User: The target is a DOD-type homing endonuclease domain-containing protein from the Patescibacteria group, possibly just one domain of it.

Target sequence: MIRIFSQLLSKNDQRYIRWKKSLKNRPPPWNKGKNKNNDLGVKKISDTLKTKKIDNFKIWRENAKKLEIIPNSKKLLNQDEDLAFLTGLILGDGHLAKASRTEVLRITLGTDKPNLWKYAAKIVNRVFNKKPNIRKRKHSEAMDITIYQNNLAKRLFIPLGPKRKYKLKLPTWIWNNKIFLISALKGLFEAEGSFSIHLKTCTYNFAFRNFNTSLLLEVKKALILFGYHPEERKTAIRLRKRDEALSFKQLIKFRTFK

Starting nanobody, numbered sequentially along the chain: QVQLVESGGSLVQPGGSLRLSCAASGRTSSLIVVGWFRQAPGKEREFVAAINLILGRTNYADSAKGRFTLSRDNTKNTVYLQMNSLKPDDTAVYYCAAQLFYRNIGRPENYDYWGQGTQVTVSS

Predicted complex (target, then binder):
Amino acid sequence: MIRIFSQLLSKNDQRYIRWKKSLKNRPPPWNKGKNKNNDLGVKKISDTLKTKKIDNFKIWRENAKKLEIIPNSKKLLNQDEDLAFLTGLILGDGHLAKASRTEVLRITLGTDKPNLWKYAAKIVNRVFNKKPNIRKRKHSEAMDITIYQNNLAKRLFIPLGPKRKYKLKLPTWIWNNKIFLISALKGLFEAEGSFSIHLKTCTYNFAFRNFNTSLLLEVKKALILFGYHPEERKTAIRLRKRDEALSFKQLIKFRTFK
Amino acid sequence: QVQLVESGGSLVQPGGSLRLSCAASGRTSSLIVVGWFRQAPGKEREFVAAINLILGRTNYADSAKGRFTLSRDNTKNTVYLQMNSLKPDDTAVYYCAAQLFYRNIGRPENYDYWGQGTQVTVSS
């Protein structure tokens, strides 16, 4: 592991790989095989490079951030299907908190859903341009997907701390595009949704379960927008009609990941 | 935005058939419902039929049930109204309309886009 930008990075980290690649673009030593004692041109060039050298690494770092070679937490997130899905997933199973110098996002998903947590890790990497840490919890059947970065809450439009304290809402930019709304519903339902069929009665139940009443209302409003007739319960929103449950499963590609 | 263009209106004899088309252009992926309304001279615009583009669910006014059938061709962004067993009472200007958000499909004020209309006349 090698420390870069006050972080201990493994040789497999994308930030290390990008940093190492960019080192190859730095000017080579112009005086290779020569010294100031045996070449007057080398001495003059050496003095010029000393004057310029104090700025080159700073300029290189700023260009590297602009070219996305290294992460830039001041950059707004791309408002796309990946971010919409991730927003829904975080509202369901995510936690945002203050860390000592940054903020932390942790998404906790069951080990019994390997396709989901693998897919979620890819989305986190794409959205934040940073590979997440993935760790199985010691004393439960859960996987934690963790990333540290500045301004996570502001950039995600999701408050820090326990979600039970807040009226949770989907950001306006998701509501403004039906494709993004579908992606966010996928994230919410992959986190806290269940689909079941009772074979004897041929009854269908596609449920979203959560204790946050405002989040339940958001899910209900989104389903109504598409013409579904969701049933509201104390801690759940449910689709009970066969055609609606099957249509919604296909709409969000429930438990299907590419 | 979205533009809707109806076609297929004609003069037909009682008992005949017509197929109306509603071609949508522009941001057609934003549409949730496409509906048909009709207006006879001196009468108010009335609901005929609608299709939910997400669910594929169709709904018909009582006057249309059993005689009219909605279908769609997603490759052409077109909704069809097949009208069979036509009666003189079906004489009207037929309008295609669309909803951006699902609302009560029978109310004209709930539709965001309207076509120009196509005349259907059923007469001997």

Model: All structures and binding changes here are computed predictions, not measurements.

User: The first candidate combines L100V and F101L in the binder's CDR3. L100's backbone hydrogen-bonds to target K178, and F101 rests against target K178 and L225. What happens?

Model: Predicted affinity is lower, and the candidate has no reliable bound position. Smaller side chains may cover this surface less well, though the two substitutions cannot be judged separately. The starting design remains the incumbent.

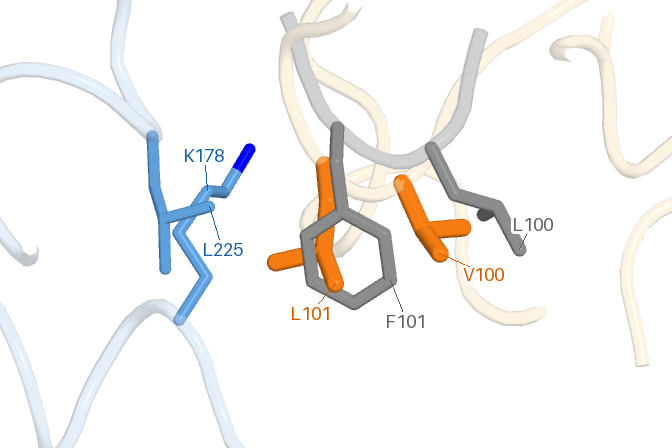
L100V and F101L near target K178 and L225, with old side chains in gray, new ones in orange and target residues in blue. Only one of the repeated predictions is pictured each time, with dashes for its possible hydrogen bonds; the text goes by what most predictions agree on, which may be fewer bonds.

User: What about S29D in CDR1, where the serine makes no consistent contact with the target?

Model: It is predicted to be neutral and is not kept. D29 only grazes target I179, while binder R57 comes near target K241, another positive charge. Any small gain and cost may cancel.

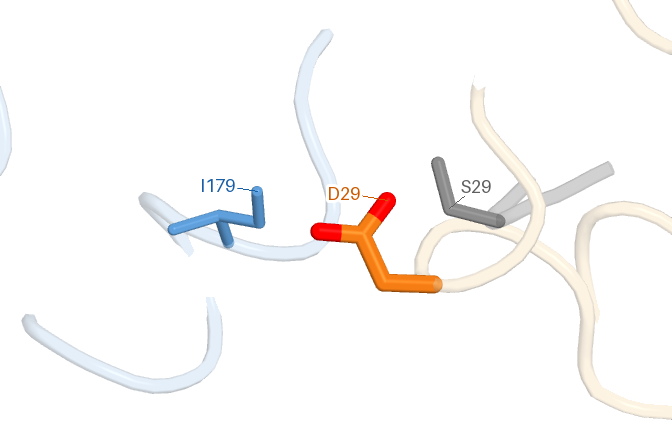
S29D beside target I179.

User: Suppose F101V alone replaces the ring that lies against target K178 and L225.

Model: That is predicted to be deleterious, and no dependable binding arrangement emerges. Valine probably lacks the reach to cover the leucine and the hydrocarbon part of the lysine as phenylalanine does.

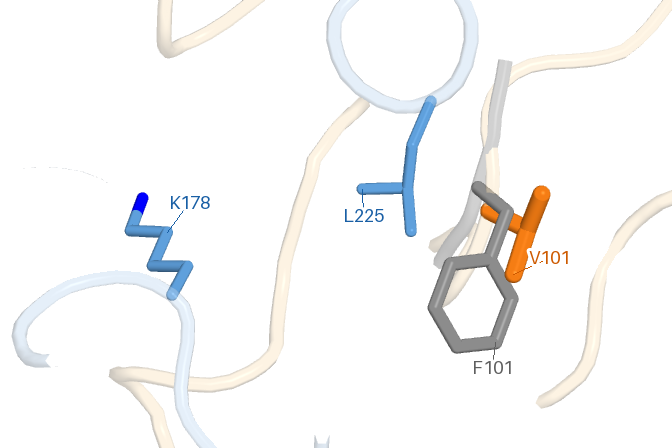
F101V with target K178 and L225.

User: In CDR2, L55 sits against target G227, Y228 and E244. How does L55Y fare?

Model: Predicted affinity is much lower, with the binder's placement left uncertain. A long, rigid aromatic side chain may not fit where leucine nestles between the target's loop and helix.

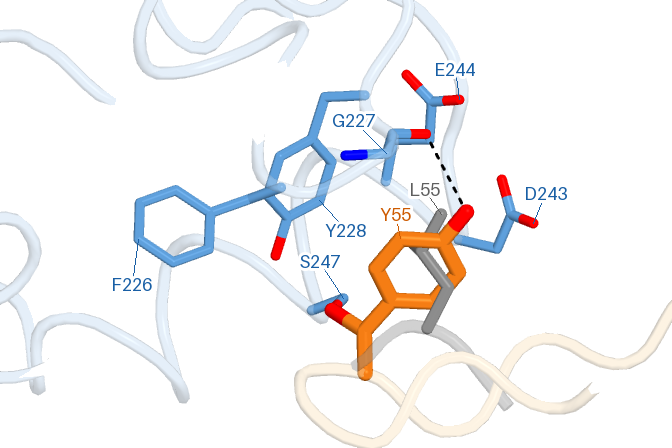
L55Y among target residues including G227, Y228 and E244.

User: Take I32V in CDR1 with N110E in CDR3. I32 contacts target K178 and F226, while N110 has no regular partner on the target.

Model: The pair is predicted to be beneficial, and this candidate becomes the incumbent. V32 stays against F226 without touching K178, and E110 makes no lasting contact. The contacts do not explain the gain. A snugger valine or a general attraction between glutamate and this lysine-rich target could contribute, but neither substitution is isolated.

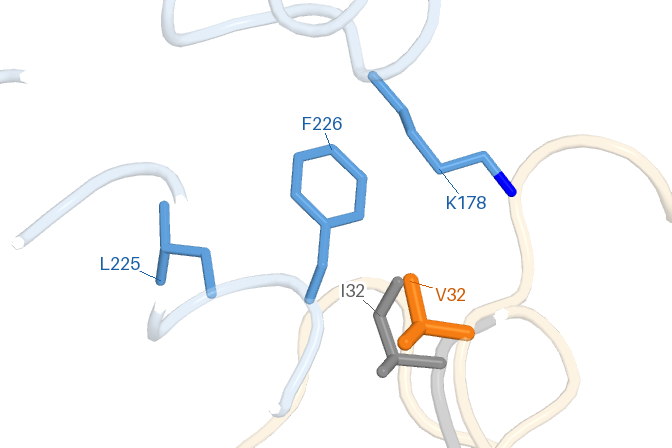
I32V near target K178, L225 and F226.

User: What if L55V and F101P come together? The leucine touches target G227, Y228 and E244, and the phenylalanine target K178 and L225.

Model: Predicted affinity falls sharply, and the complex cannot be modelled with confidence. Both substitutions remove hydrophobic surface, and proline also constrains the CDR3 backbone. Either or both could be responsible.

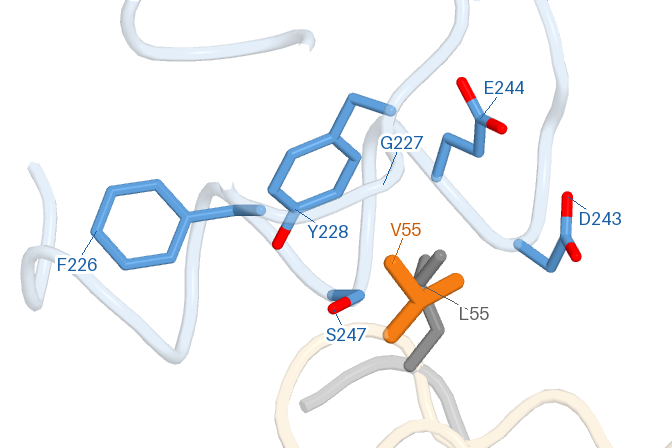
L55V with target G227, Y228, E244 and their neighbors.

User: And L55G by itself, at that same contact with target G227, Y228 and E244?

Model: It is predicted to be strongly deleterious, leaving no trustworthy bound position. Glycine removes the side chain and may loosen the loop. Since tyrosine also does poorly, the site seems to favor something of leucine's size and shape.

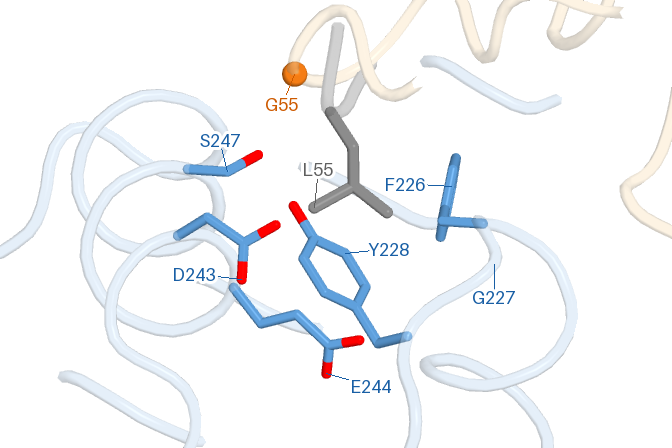
L55G overlaid on the earlier design's pose, near target G227, Y228 and E244.

User: Consider V32L plus N52Y. V32 leans on target F226, and N52 in CDR2 hydrogen-bonds to that residue's backbone.

Model: This candidate's predicted affinity is far lower, and how it would dock is unclear. Tyrosine is unlikely to reproduce asparagine's short hydrogen bond, and enlarging both residues may crowd F226. Their individual effects are unknown.

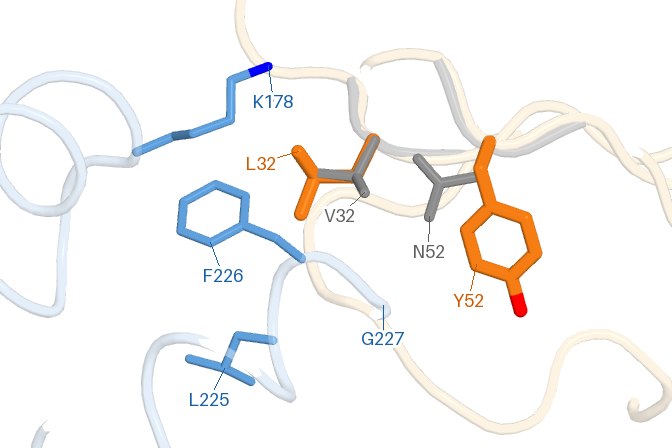
V32L and N52Y overlaid on the earlier design's pose, around target K178, L225, F226 and G227.

User: S30 in CDR1 only brushes target K178. What does S30L do?

Model: Predicted affinity is higher, so S30L joins I32V and N110E in the incumbent. L30 settles against target I179. The likely benefit is a hydrophobic contact at the edge of the interface that serine is too small and polar to make.

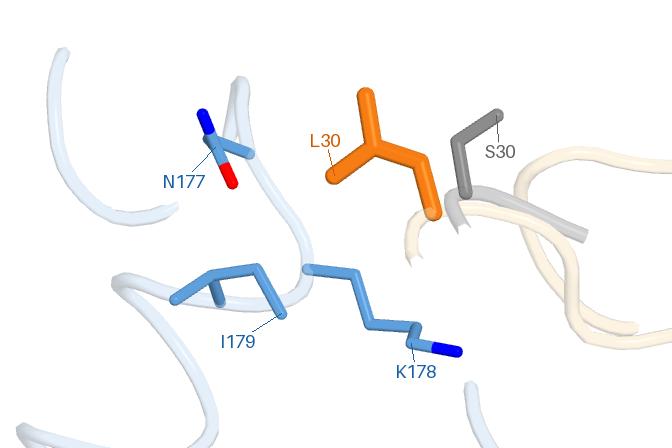
S30L beside target N177, K178 and I179.

User: How about F101W with Y102H? In the incumbent, F101 contacts target K178, L181, L225 and F226. Y102 lies against target L225, F226 and G227, with a backbone-to-backbone hydrogen bond to L225.

Model: Together they are predicted to be deleterious. W101 keeps the same partners. H102 retains the hydrogen bond and the G227 contact but no longer packs against L225 or F226. That thinner packing could explain the decline, although a poorer fit of tryptophan cannot be excluded.

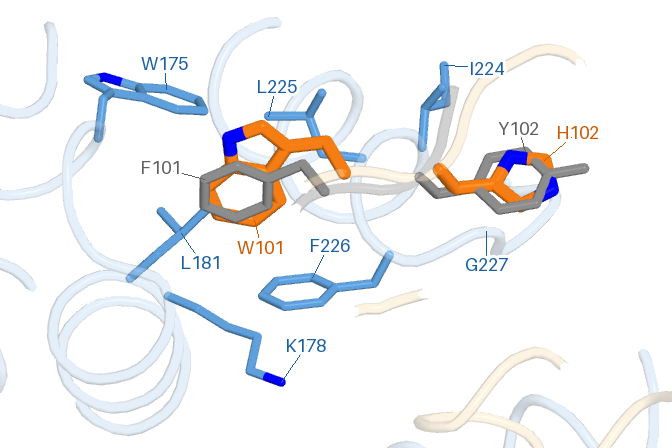
F101W and Y102H with target residues including K178, L181, L225, F226 and G227.

User: Another candidate pairs S29V with N52R. The backbone of S29 now hydrogen-bonds to target K178, and N52 still bonds to the backbone of target F226.

Model: Predicted affinity is much lower, and no convincing complex forms in the prediction. Arginine is probably too long for asparagine's hydrogen bond, and valine may shift the CDR1 backbone. Either could account for the loss.

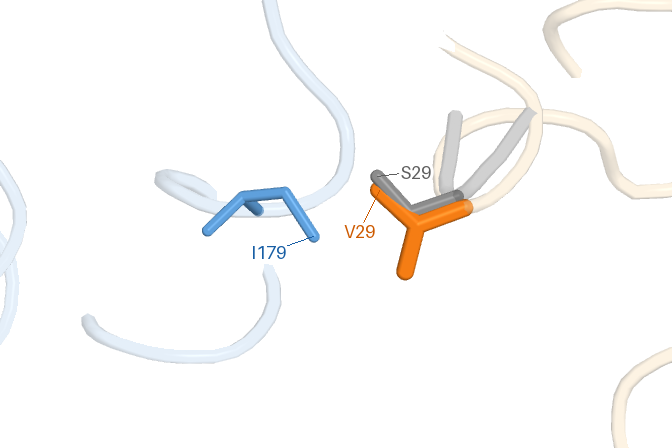
S29V overlaid on the earlier design's pose, near target I179.

User: R103 in CDR3 has no persistent contact with the target. What comes of R103F?

Model: It is predicted to be neutral, so the incumbent stands. F103 reaches target L9, S10, K11 and Y16. Binder N104 gains a backbone-to-backbone hydrogen bond with L9, and binder E110 touches and hydrogen-bonds to S10. Why these additions bring no gain is unclear, but extra contacts alone evidently need not raise predicted affinity.

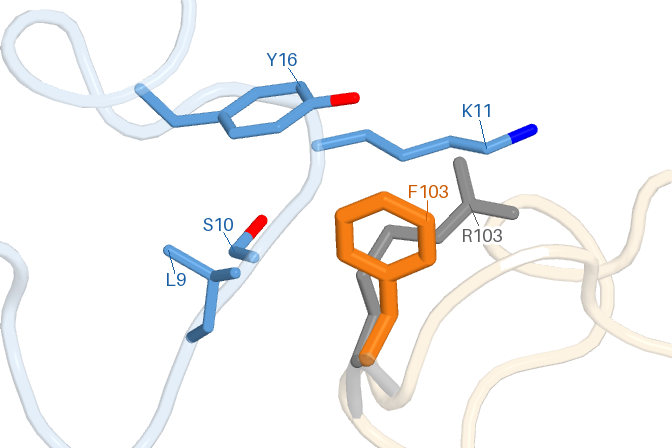
R103F with target L9, S10, K11 and Y16, the old binder overlaid on the new pose.

User: What does L55G do now that L30 is present? L55 still contacts target G227, Y228 and E244.

Model: Once more it is predicted to be strongly deleterious, with the binding position unresolved. The gain in CDR1 apparently cannot make up for losing this leucine's packing.

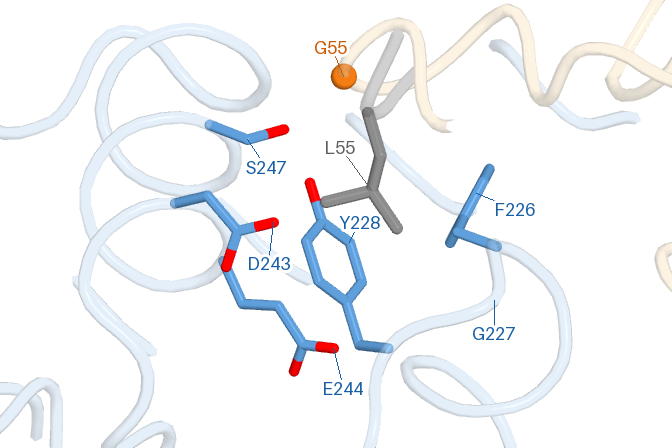
L55G overlaid on the earlier design's pose, beside target G227, Y228 and E244.

User: And S29D in this incumbent, where the serine's backbone hydrogen-bonds to target K178?

Model: Here it is predicted to be beneficial, and the candidate takes over as incumbent. D29 preserves that hydrogen bond, while binder L30 and F101 both gain contact with target N177. Aspartate may settle the loop or suit the nearby positive charge, though no salt bridge appears. Its neutral prediction in the starting design suggests that it depends on one or more of the substitutions adopted since.

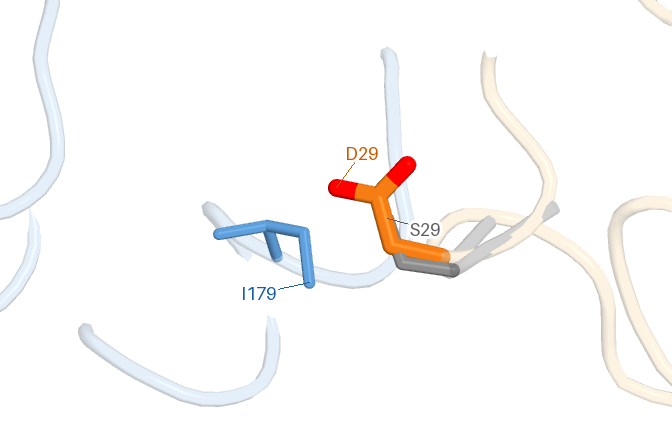
S29D near target I179.

User: With D29's backbone bonded to target K178, what is the effect of D29I?

Model: Predicted affinity drops steeply, and D29 stays. I29 packs against target I179 but loses the hydrogen bond. Binder I54 also parts from target K178, and binder F101 from target N177 and F226. A branched hydrophobic residue here may reposition CDR1 and disturb its neighbors, costing more than the new contact provides.

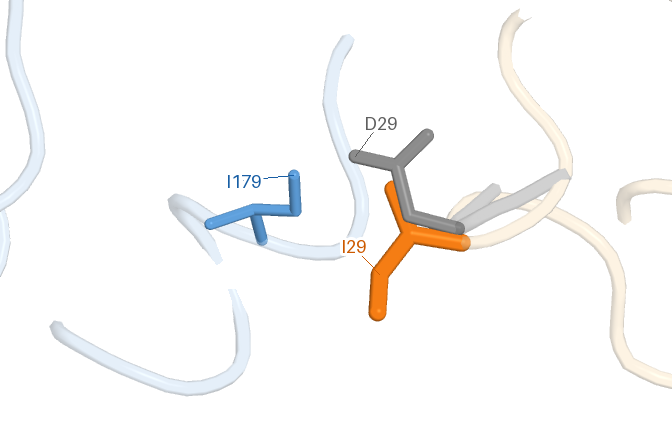
D29I near target I179, the old binder overlaid on the new pose.

User: G106 in CDR3 makes no sustained contact with the target. What about G106R?

Model: Predicted affinity is essentially unchanged, and the substitution is not adopted. R106 finds no stable partner either, so this position probably lies outside the interface.

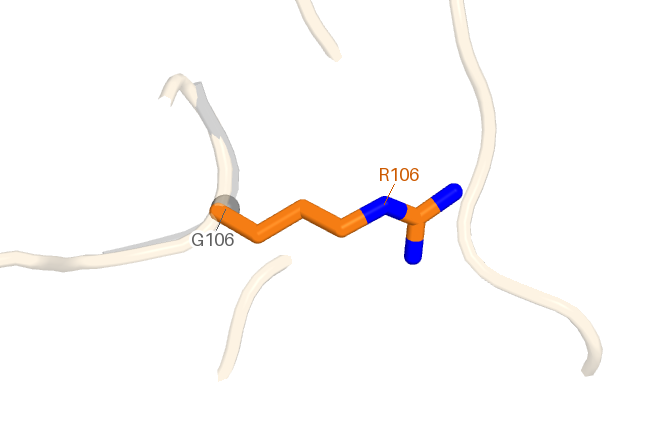
G106R, with no target residue close enough to be drawn.

User: I54 in CDR2 contacts target K178, F226, Y228 and L251, and its backbone hydrogen-bonds to target S247. How does I54E do?

Model: It is predicted to be severely deleterious, and the binder can no longer be placed reliably. Glutamate would put a charge in a largely hydrophobic pocket, a cost that nearby K178 apparently cannot offset.

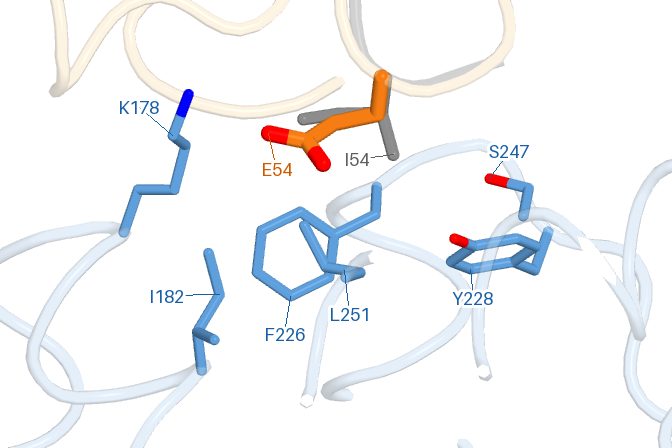
I54E overlaid on the earlier design's pose, among target residues including K178, F226, Y228, S247 and L251.

User: Which design comes out best overall?

Model: The incumbent carrying S29D, S30L, I32V and N110E. Its predicted affinity is much higher than the starting design's, and its interface is modelled with confidence.

Final sequence: QVQLVESGGSLVQPGGSLRLSCAASGRTDLLVVVGWFRQAPGKEREFVAAINLILGRTNYADSAKGRFTLSRDNTKNTVYLQMNSLKPDDTAVYYCAAQLFYRNIGRPEEYDYWGQGTQVTVSS

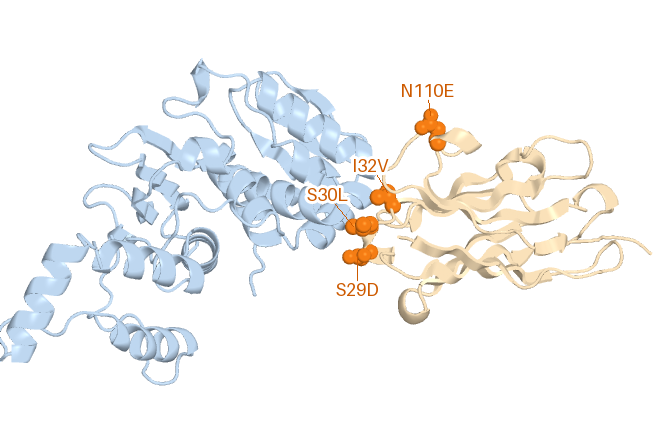
The whole final complex, with the target in pale blue, the binder in pale orange and side chains that differ from the start as orange spheres.

User: What does this target want from a binder?

Model: The predictions favor hydrophobic packing around target K178 and the stretch from L225 to Y228, held in place by hydrogen bonds involving the backbone. On the binder, that means a hydrophobic I54, a medium-sized L55, and the aromatic rings of F101 and Y102, with Y102's backbone bonded to target L225. Binder N52 bonds to the backbone of target F226, and binder R57 forms salt bridges with target D243 and E244. Both look worth keeping, although N52 changes only in paired substitutions and R57 is never varied.

In CDR1, the predictions favor leucine at position 30 and, in that setting, aspartate at 29, with the backbones of D29 and L31 bonded to target K178. Compact V32 sits against target K178 and F226, but its benefit cannot be separated from that of E110.

They argue against charge at binder position 54, glycine or tyrosine at 55, a small side chain at 101, isoleucine at 29 and, less certainly, bulk at 52. The substitutions tried at 103 and 106 bring no predicted gain.